The target is a Zn-ribbon domain-containing OB-fold protein from Sphingomonadaceae, shown here as what may be a single domain of it. The site combines strands bearing several acidic residues with neighbouring loops that offer exposed backbone and small nonpolar patches. The binder is a nanobody, numbered sequentially along its chain rather than by an antibody scheme.

Target sequence: MIEASPKDLDAPYWAALEQGRLNLPTCKNCGVWHWPPVSRCAECDSWGLDWHDIPLEGEIFSWTRTWHPFGGTEGLEKPFVTVVVAIPAAGNRRLMGLLEGVADTAPVPIGAAVKGRVSHTRYGETEIPTILWHLAARDGDAQ

Starting nanobody: QVQLQESGGGLVQPGGSLRLSCAASGTIISLYLMGWYRQAPGKERELVASIDYSGTTKYAESVEGRFTISRDNVKNTLYLQMNSLKPEDTAMYYCRDISYGSWGQGTQVTVSS

Modelled complex:
Amino acid sequence: MIEASPKDLDAPYWAALEQGRLNLPTCKNCGVWHWPPVSRCAECDSWGLDWHDIPLEGEIFSWTRTWHPFGGTEGLEKPFVTVVVAIPAAGNRRLMGLLEGVADTAPVPIGAAVKGRVSHTRYGETEIPTILWHLAARDGDAQ
Amino acid sequence: QVQLQESGGGLVQPGGSLRLSCAASGTIISLYLMGWYRQAPGKERELVASIDYSGTTKYAESVEGRFTISRDNVKNTLYLQMNSLKPEDTAMYYCRDISYGSWGQGTQVTVSS
């Protein structure tokens, strides 16, 4: 279906999201994490990636709250919060997603543990799989 | 305070087999990407095999079909079954928690010519 191109290096990421899983890559030779993916490893100069299933868990690194629709965000409930989430199980590589379950004006707790689920988000006329992050349950967890 | 302790290395004739073990503590290996690396004299460390969160395994081309990575989640132990060993497999073998970057101390495998 999709034409092969150099920019399709992340196709396994999207395919896994469609099935509710998070896949992230390492260099096939030396095992260094790469995100975004690259075809040639900067560490050992070899070619090729291996893709691995990773828990949908992380820590909030940064956030932005958006009150006005931009570039196809008209279908999102406003305000919406975009987060950058560090993934410790993948060498602290960072992923973007939406944060749910936070009051409209509440500060977003940087460093807080989050768990993700895969949903689909409509951006303009395109519906793509996205990770919806939520703060981890407080039963015995630190905030 | 992740600790990874390898064992099971030794001297073996070509065509022989060895099973490496890596006892882990301070981590839960079933939750993370775990792997075996090797370093031959004068060479850089290379990834030999990995097993991820879902149990999916990957192998270097040089060992595919001969080596098998596995884990015992009750014992929290990672294994590498190495069959049909060749002199080229001679190396120090390392267990690694690839998710967090922790290394074991290594175990020597020597395949006599």
């Amino acid at each position: 279906m999709i034409e092969a191109s150099p920019k399709d290096l992340d196709a396994p990421y999207w395919a896994a999201l469609e099935q509710g899983r998070l896949n992230l890559p390492t260099c096939k030779n030396c095992g260094v994490w790469h995100w975004p993916p690259v075809s040639r490893c900067a560490e050992c100069d070899s070619w090729g990636l291996d893709w691995h299933d990773i828990p949908l868990e992380g820590e909030i690194f940064s956030w932005t709250r958006t009150w006005h629709p931009f570039g196809g965000t008209e279908g999102l409930e406003k305000p919406f919060v975009t987060v950058v989430v560090a993934i410790p199980a993948a060498g602290n590589r960072r992923l973007m997603g939406l944060l749910e379950g936070v009051a409209d004006t509440a500060p977003v707790p940087i460093g807080a543990a989050v768990k993700g689920r895969v949903s689909h988000t409509r951006y303009g006329e395109t519906e793509i799989p996205t990770i919806l992050w939520h703060l981890a349950a407080r039963d015995g967890d630190a905030q | 305070q992740v600790q990874l302790q390898e064992s099971g290395g030794g001297l073996v004739q070509p065509g022989g087999s060895l099973r490496l073990s890596c006892a882990a503590s301070g981590t839960i290996i079933s939750l993370y990407l775990m792997g075996w690396y090797r370093q031959a004299p004068g060479k850089e460390r290379e990834l030999v095999a990995s097993i991820d969160y879902s149990g999916t395994t990957k192998y270097a081309e040089s060992v595919e079909g001969r080596f098998t990575i596995s884990r015992d989640n009750v014992k929290n132990t990672l294994y590498l079954q190495m069959n049909s060993l060749k002199p080229e497999d001679t190396a120090m073998y390392y267990c690694r928690d690839i998710s967090y970057g922790s290394w074991g101390q290594g175990t020597q495998v020597t395949v006599s010519s």

All structures and binding effects here are computed, not measured.

In the starting complex, the binder's CDR2 lies along the target from Asp50 to Pro55, and its CDR3 meets target Trp33 and the loop from Pro88 to Gly91. CDR1 touches target Trp33, His52 and Ala89, while framework residues Tyr37 and Leu47 hydrogen-bond to target Cys30 and Asn29, respectively. Each variant is built from the incumbent, the best design so far, and compared with it.

## Variant 1: positions 31 and 99

For this binder, changing leucine 31 to phenylalanine and serine 99 to glycine is predicted to hinder binding severely. Binder Leu31, in CDR1, only grazes target Pro55. Binder Ser99, in CDR3, rests against target Ala89 and hydrogen-bonds to its backbone, while its own backbone bonds to target Gly91. The variant has no reliable docked position. Ser99 has more to lose, but this pair cannot separate the edits, and both are dropped.

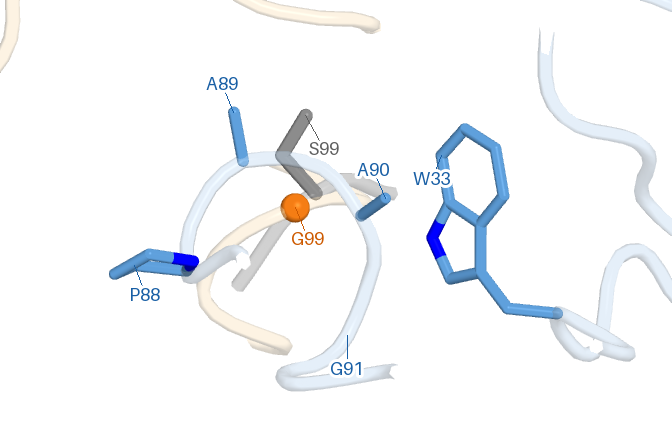
Serine 99 to glycine near target Trp33, Ala89 and Gly91, with the old side chain gray, the new one orange and target residues blue. In every panel, a dashed line is a polar contact in that particular model; the text goes by what most predictions agree on, which may be fewer bonds.

## Variant 2: positions 58 and 99

The variant with lysine 58 to arginine and serine 99 to valine is likely to bind far less avidly than the incumbent. Binder Lys58, in CDR2, lies against target Asp50 and hydrogen-bonds to the backbone of target Trp51. Arginine keeps the charge, whereas valine puts a branched hydrocarbon in place of serine's hydroxyl-bearing side chain. No convincing complex emerges to show which matters, and the starting design stays.

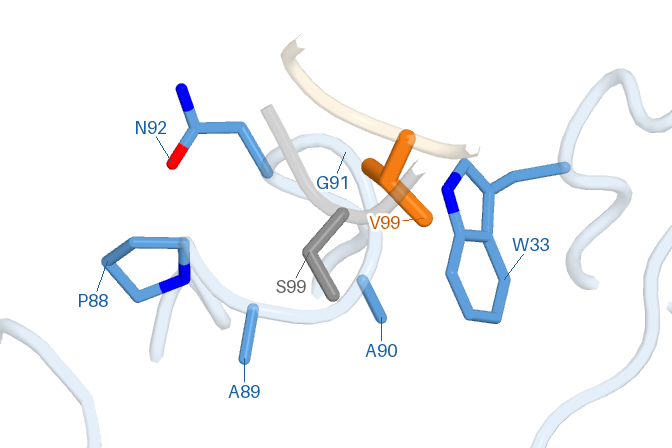
Serine 99 to valine, overlaid on the earlier design's pose, near target Ala89, Gly91 and Asn92.

## Variant 3: position 53

Set tyrosine 53 to phenylalanine against the incumbent, and the two are predicted to bind about the same. In CDR2, either ring lies across target Asp53, Ile54 and Pro55, and the backbone hydrogen bond to target Asp53 persists. The tyrosine hydroxyl therefore seems to contribute little. A tie leaves the incumbent in place.

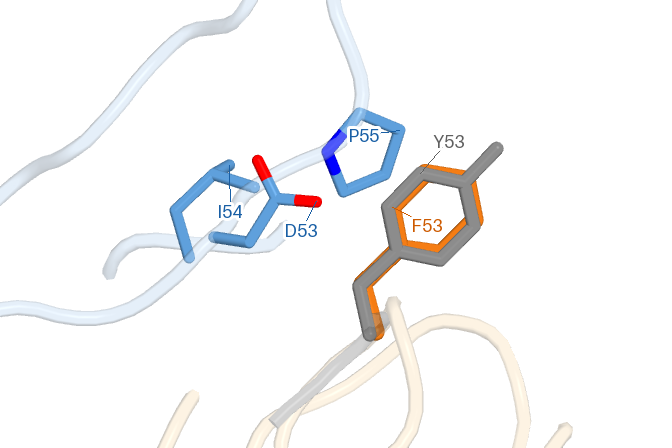
Tyrosine 53 to phenylalanine beside target Asp53, Ile54 and Pro55.

## Variant 4: position 99

With serine 99 to glycine alone, the binder is expected to bind much less readily. No dependable pose remains, so this edit is enough to reproduce the setback of variant 1. Glycine cannot supply the side-chain hydrogen bond to target Ala89, and its flexibility may also loosen the backbone bond to target Gly91. Serine plausibly anchors CDR3 to this loop, and it is retained.

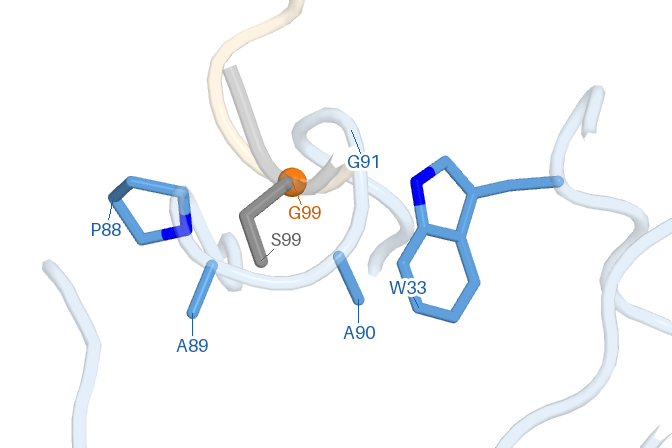
Serine 99 to glycine beside target Trp33 and the loop from Pro88 to Gly91.

## Variant 5: positions 31 and 58

Here, leucine 31 to arginine together with lysine 58 to leucine helps predicted binding. Where leucine hardly reached target Pro55, binder Arg31 forms a salt bridge with target Glu57. Binder Leu58 still touches target Asp50 but cannot hydrogen-bond to target Trp51. The framework bonds to target Asn29 and Cys30 also disappear, as does the packing of binder Ile98 against target Trp33.

The new charge pair may outweigh these losses, though neither edit is tested alone. Both are carried into the new incumbent.

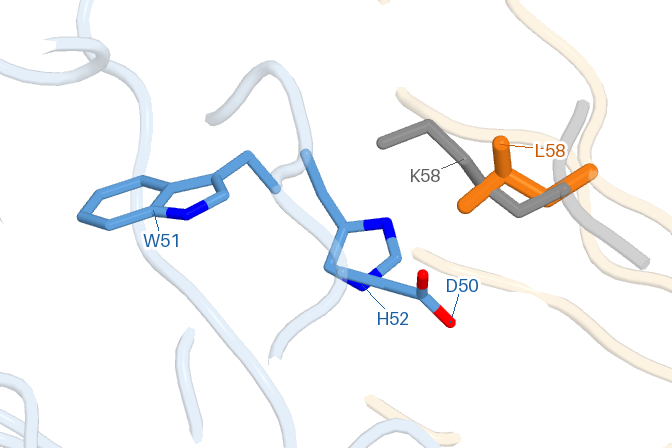
Lysine 58 to leucine near target Asp50, Trp51 and His52.

## Variant 6: positions 52 and 99

Aspartate 52 to asparagine with serine 99 to alanine is likely to make binding far less avid. Binder Asp52, in CDR2, sits against target His52 and Asp53 and hydrogen-bonds to the latter's backbone. Asparagine removes its charge, while alanine removes the hydroxyl that Ser99 offers target Ala89. The variant finds no trustworthy pose. That fits a need for the hydroxyl, but position 52 may contribute too. Neither edit is kept.

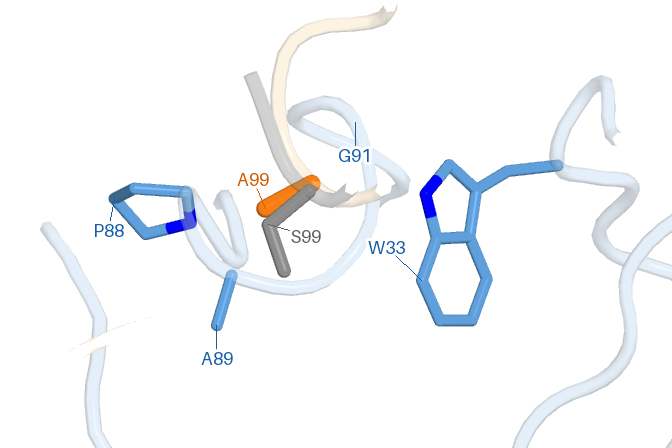
Serine 99 to alanine near target Trp33, Pro88, Ala89 and Gly91.

## Variant 7: position 58

Compared with the incumbent, the leucine 58 to histidine variant is predicted to bind tighter. Leucine merely leans on target Asp50. Histidine keeps that contact and hydrogen-bonds both to Asp50 and to the backbone of target Trp51. The framework bonds to target Asn29 and Cys30 return, although binder Tyr53 loses its backbone bond to target Asp53 and its contact with Ile54.

A polar ring appears to suit this acidic strand better than a hydrocarbon does. His58 joins Arg31 in the incumbent.

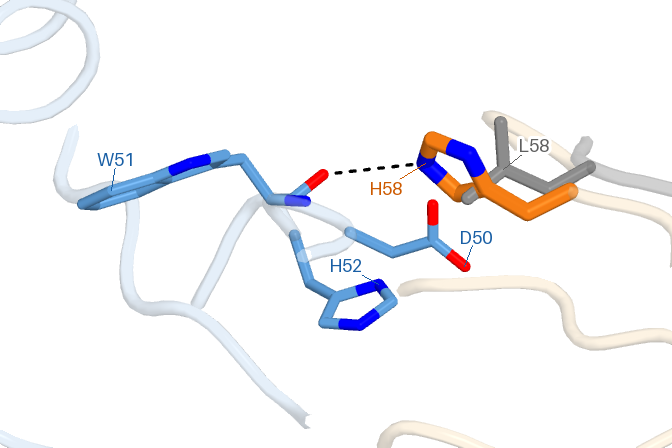
Leucine 58 to histidine near target Asp50, Trp51 and His52.

## Variant 8: positions 53 and 98

Given tyrosine 53 to tryptophan and isoleucine 98 to tyrosine, the binder is expected to engage the target much less readily. In the incumbent, binder Tyr53 covers target Asp53 and Pro55, and Ile98 in CDR3 nestles against target Trp33, hydrogen-bonding to it through its own backbone. Both replacements are bulkier, so crowding is possible, but without a credible pose the cause stays open. Both are discarded.

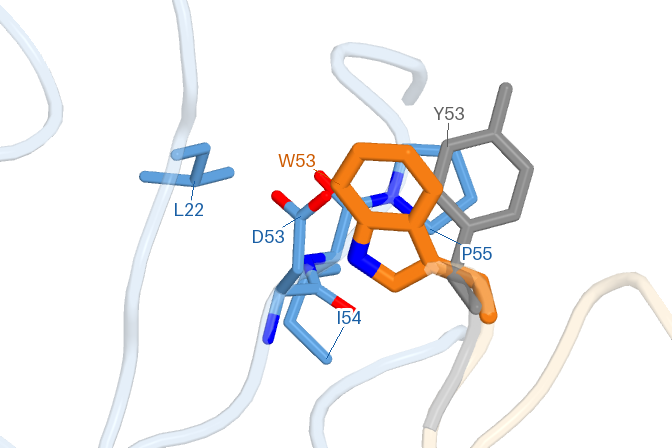
Tyrosine 53 to tryptophan, overlaid on the earlier design's pose, near target Leu22, Asp53, Ile54 and Pro55.

## Variant 9: position 29

For this binder, isoleucine 29 to valine is predicted to be binding-neutral. Neither side chain at this CDR1 position makes lasting contact with the target, so trimming one carbon presumably goes unnoticed at the interface. The incumbent keeps isoleucine.

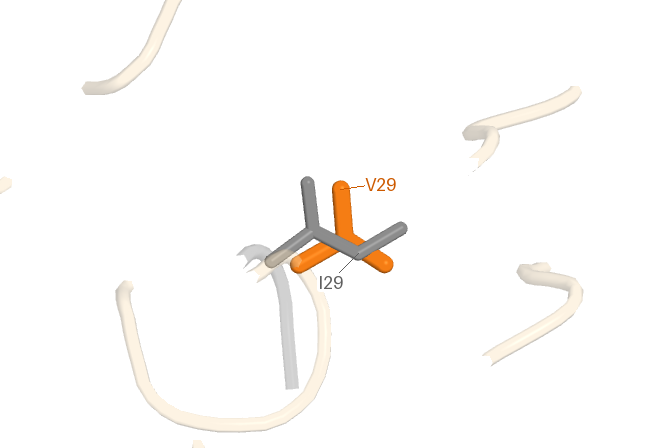
Isoleucine 29 to valine, with no target residue near enough to draw.

## Variant 10: positions 52 and 53

The variant combining aspartate 52 to isoleucine with tyrosine 53 to arginine is likely to bind far less avidly than the incumbent. Isoleucine cannot make the side-chain hydrogen bond from binder Asp52 to the backbone of target Asp53, and arginine replaces the ring over target Pro55 with a flexible, charged chain. No reliable complex is found, either edit could be responsible, and the incumbent stands.

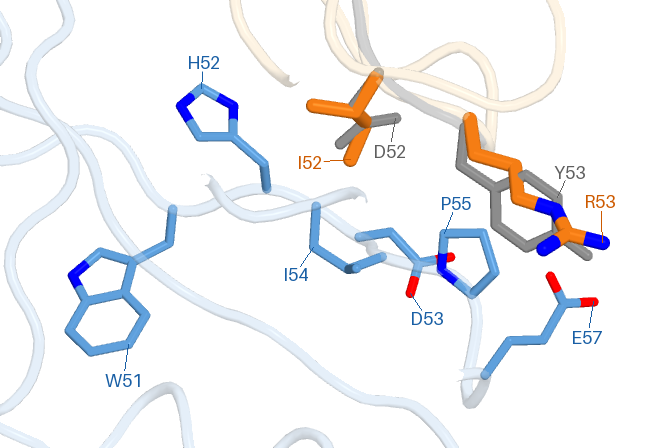
Aspartate 52 to isoleucine and tyrosine 53 to arginine, overlaid on the earlier design's pose, near target His52, Asp53, Pro55 and Glu57.

## Variant 11: position 53

Tyrosine 53 to phenylalanine, now alongside Arg31 and His58, gives about the same predicted binding as the incumbent. Phenylalanine keeps the contacts with target Asp53 and Pro55 and regains the backbone bond to Asp53. That bond brings no evident advantage, and tyrosine stays.

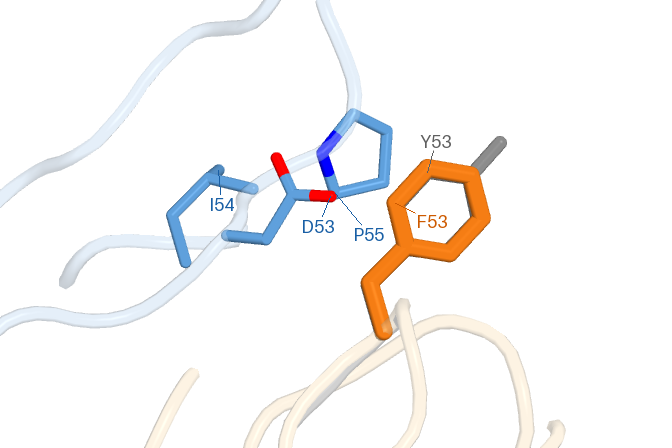
Tyrosine 53 to phenylalanine near target Asp53, Ile54 and Pro55.

## Variant 12: positions 50 and 53

After serine 50 to aspartate and tyrosine 53 to isoleucine, the binder is expected to bind much less readily. Binder Ser50, in CDR2, only brushes target His52, and aspartate brings negative charge toward an already acidic strand. Isoleucine may also cover target Asp53 and Pro55 less well than tyrosine. With no convincing pose, both explanations remain conjecture, and neither edit survives.

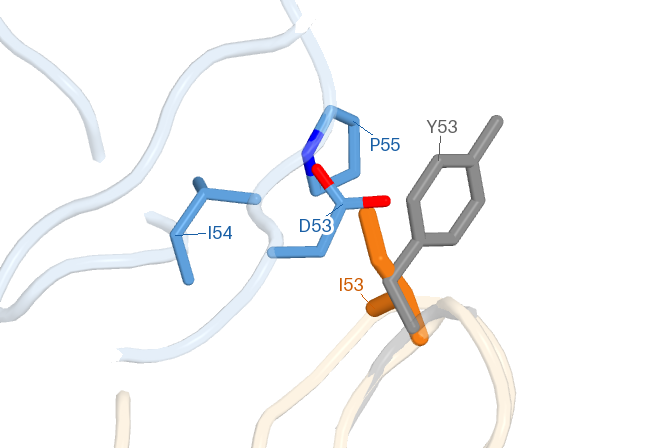
Tyrosine 53 to isoleucine, overlaid on the earlier design's pose, near target Asp53, Ile54 and Pro55.

## Variant 13: positions 31 and 100

In this binder, arginine 31 to histidine plus tyrosine 100 to serine is predicted to help binding. Binder His31 trades the salt bridge with target Glu57 for a hydrogen bond and also settles against target Pro55. In CDR3, Ser100 gives up the contact that tyrosine made with target Pro88, which is evidently dispensable here. The gain could come from a better fit at 31 or from shedding bulk at 100. Both edits enter the incumbent.

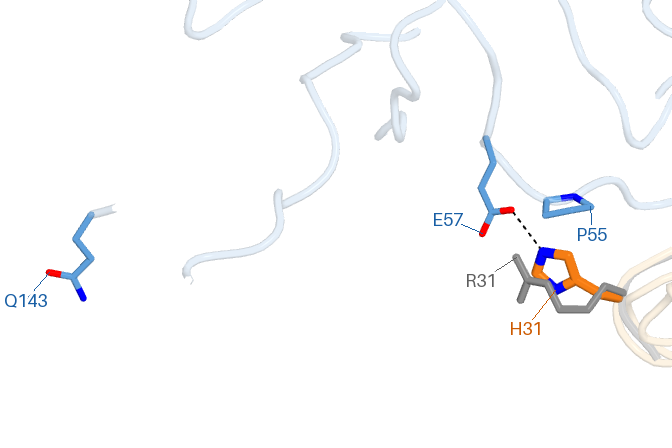
Arginine 31 to histidine near target Pro55, Glu57 and Gln143.

## Variant 14: positions 53 and 99

With tyrosine 53 to arginine and serine 99 to leucine, the variant is likely to bind far less avidly than the incumbent. It has no dependable pose. Arginine removes the ring that lay over target Asp53 and Pro55, and leucine is large and cannot hydrogen-bond to target Ala89 through its side chain. Earlier results cast suspicion on position 99, without proving it here. Both edits are dropped.

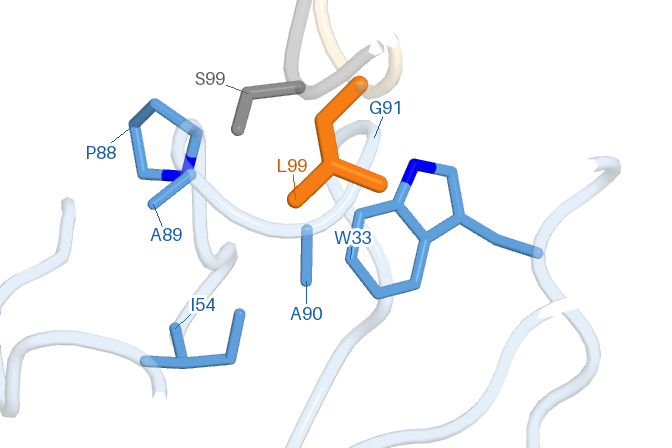
Serine 99 to leucine, overlaid on the earlier design's pose, near target Trp33, Ile54, Ala89 and Gly91.

## Variant 15: position 53

Weigh tyrosine 53 to phenylalanine against the present incumbent, and the predicted binding is again about the same. The ring still rests on target Asp53 and Pro55, but this time the backbone bond to Asp53, which the incumbent has regained, is lost. That bond seems to come and go at little cost. Tyrosine remains.

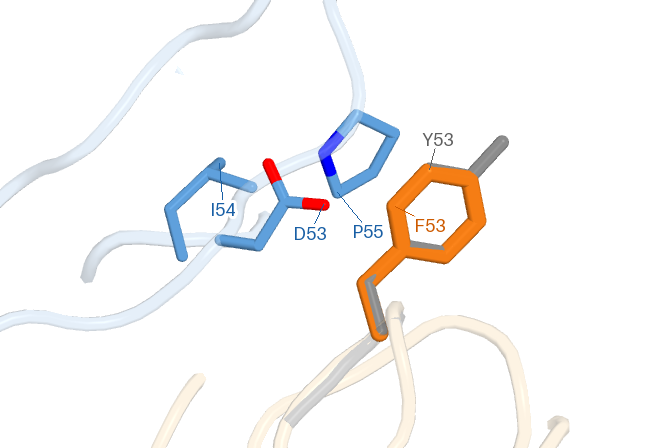
Tyrosine 53 to phenylalanine with target Asp53, Ile54 and Pro55.

## Variant 16: positions 53 and 58

Carrying tyrosine 53 to histidine and histidine 58 to lysine, the binder is expected to bind much less readily. Its pose shifts. Binder His53 touches target Ile54 and Pro55 but leaves Asp53, while binder Lys58 bonds to the backbone of target Trp51 but leaves Asp50. Binder His31 loses target Pro55 and Glu57, and binder Tyr37 loses its bond to target Cys30.

Binder Arg45 and Arg96 gain hydrogen bonds to target Asn29 and Gly31, respectively, but binder Asp52 now sits close to the like charge of target Asp53. Repulsion and lost contacts plausibly outweigh the new bonds. Neither edit can be singled out, and neither is kept.

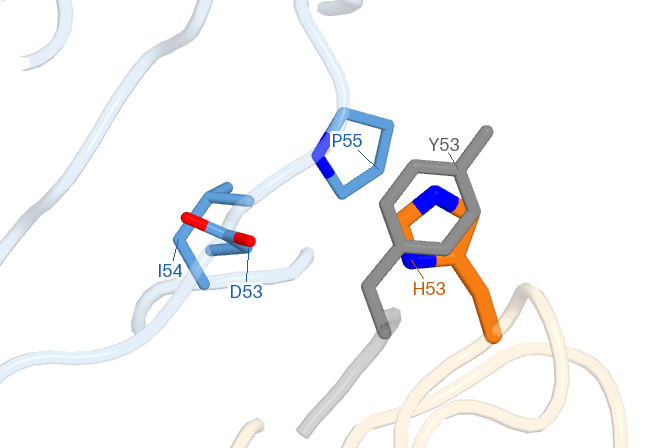
Tyrosine 53 to histidine near target Asp53, Ile54 and Pro55.

## Variant 17: positions 31 and 100

For this binder, histidine 31 to arginine with serine 100 to threonine is neutral for predicted binding. Binder Arg31 restores the salt bridge to target Glu57 and gives up Pro55, while Thr100, like serine, makes no lasting target contact. Since arginine does about as well beside a small residue at 100, the gain in variant 13 may owe something to removing tyrosine, although the contacts do not explain why. The incumbent is unchanged.

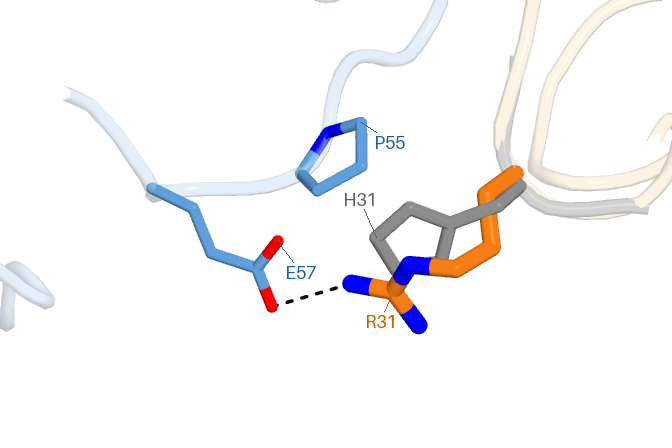
Histidine 31 to arginine near target Pro55 and Glu57.

## Variant 18: positions 31 and 53

The variant with histidine 31 to lysine and tyrosine 53 to arginine is likely to bind about as well as the incumbent. Binder Lys31 keeps the contact with target Pro55 and forms a salt bridge with Glu57. Binder Arg53 stretches along target Asp53, Ile54 and Pro55, with a salt bridge to Asp53 in place of the backbone bond.

Position 53 thus need not be aromatic, at least beside Lys31. This suggests that the setbacks in variants 10 and 14 owe more to the edits at 52 and 99. The incumbent stays.

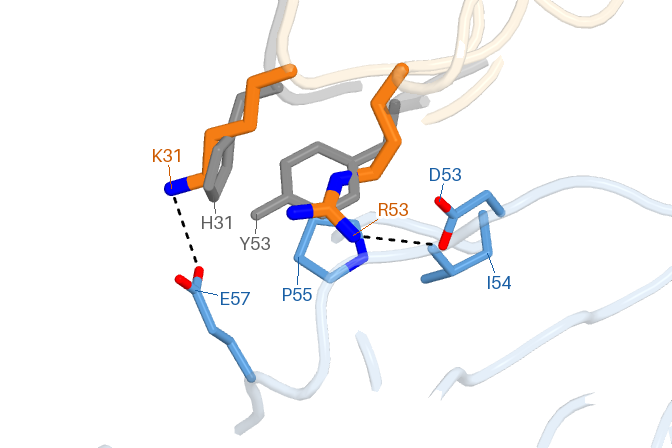
Tyrosine 53 to arginine and histidine 31 to lysine near target Asp53, Ile54, Pro55 and Glu57.

## What the target asks of a binder

The best design overall is variant 13, which differs from the start by leucine 31 to histidine, lysine 58 to histidine and tyrosine 100 to serine. It is predicted to bind far better than the start, with a confidently modelled interface.

Final nanobody: QVQLQESGGGLVQPGGSLRLSCAASGTIISHYLMGWYRQAPGKERELVASIDYSGTTHYAESVEGRFTISRDNVKNTLYLQMNSLKPEDTAMYYCRDISSGSWGQGTQVTVSS

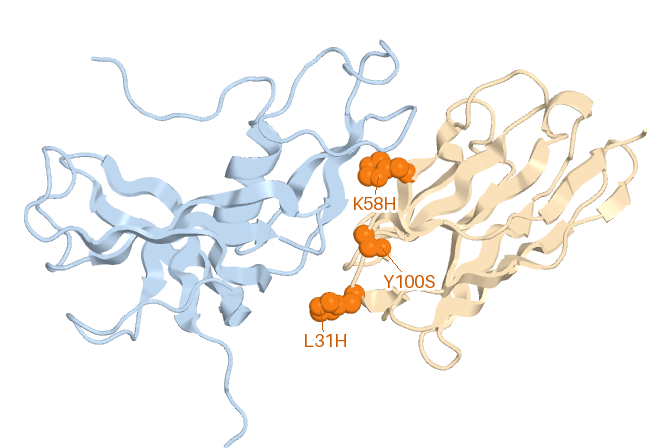
The final complex, with the target pale blue, the binder pale orange and side chains that differ from the start as orange spheres.

The predictions favor keeping binder Ser99, whose small, hydroxyl-bearing side chain bonds to the backbone of target Ala89. Every variant replacing it fares far worse, though only glycine is tested alone. They also favor keeping binder Asp52 and Ile98, on weaker evidence from paired edits. Binder Tyr32, Leu33, Tyr37, Leu47 and Ser54 complete the interface but are never varied.

Along the acidic strands, the predictions favor a hydrogen-bond donor or positive charge at binder position 31, where histidine, arginine and lysine all reach target Glu57. At 58, histidine is preferred over leucine beside target Asp50, although the final model retains only its packing contact. Position 53 appears to need a side chain that spans target Asp53 and Pro55, as tyrosine, phenylalanine and, alongside Lys31, arginine do. At 100, a small polar residue suffices.

Beyond losing Ser99, the predictions advise against the combinations that add bulk at both 53 and 98, pair Asp50 with Ile53 in the binder, or pair His53 with Lys58 and so bring like charges together.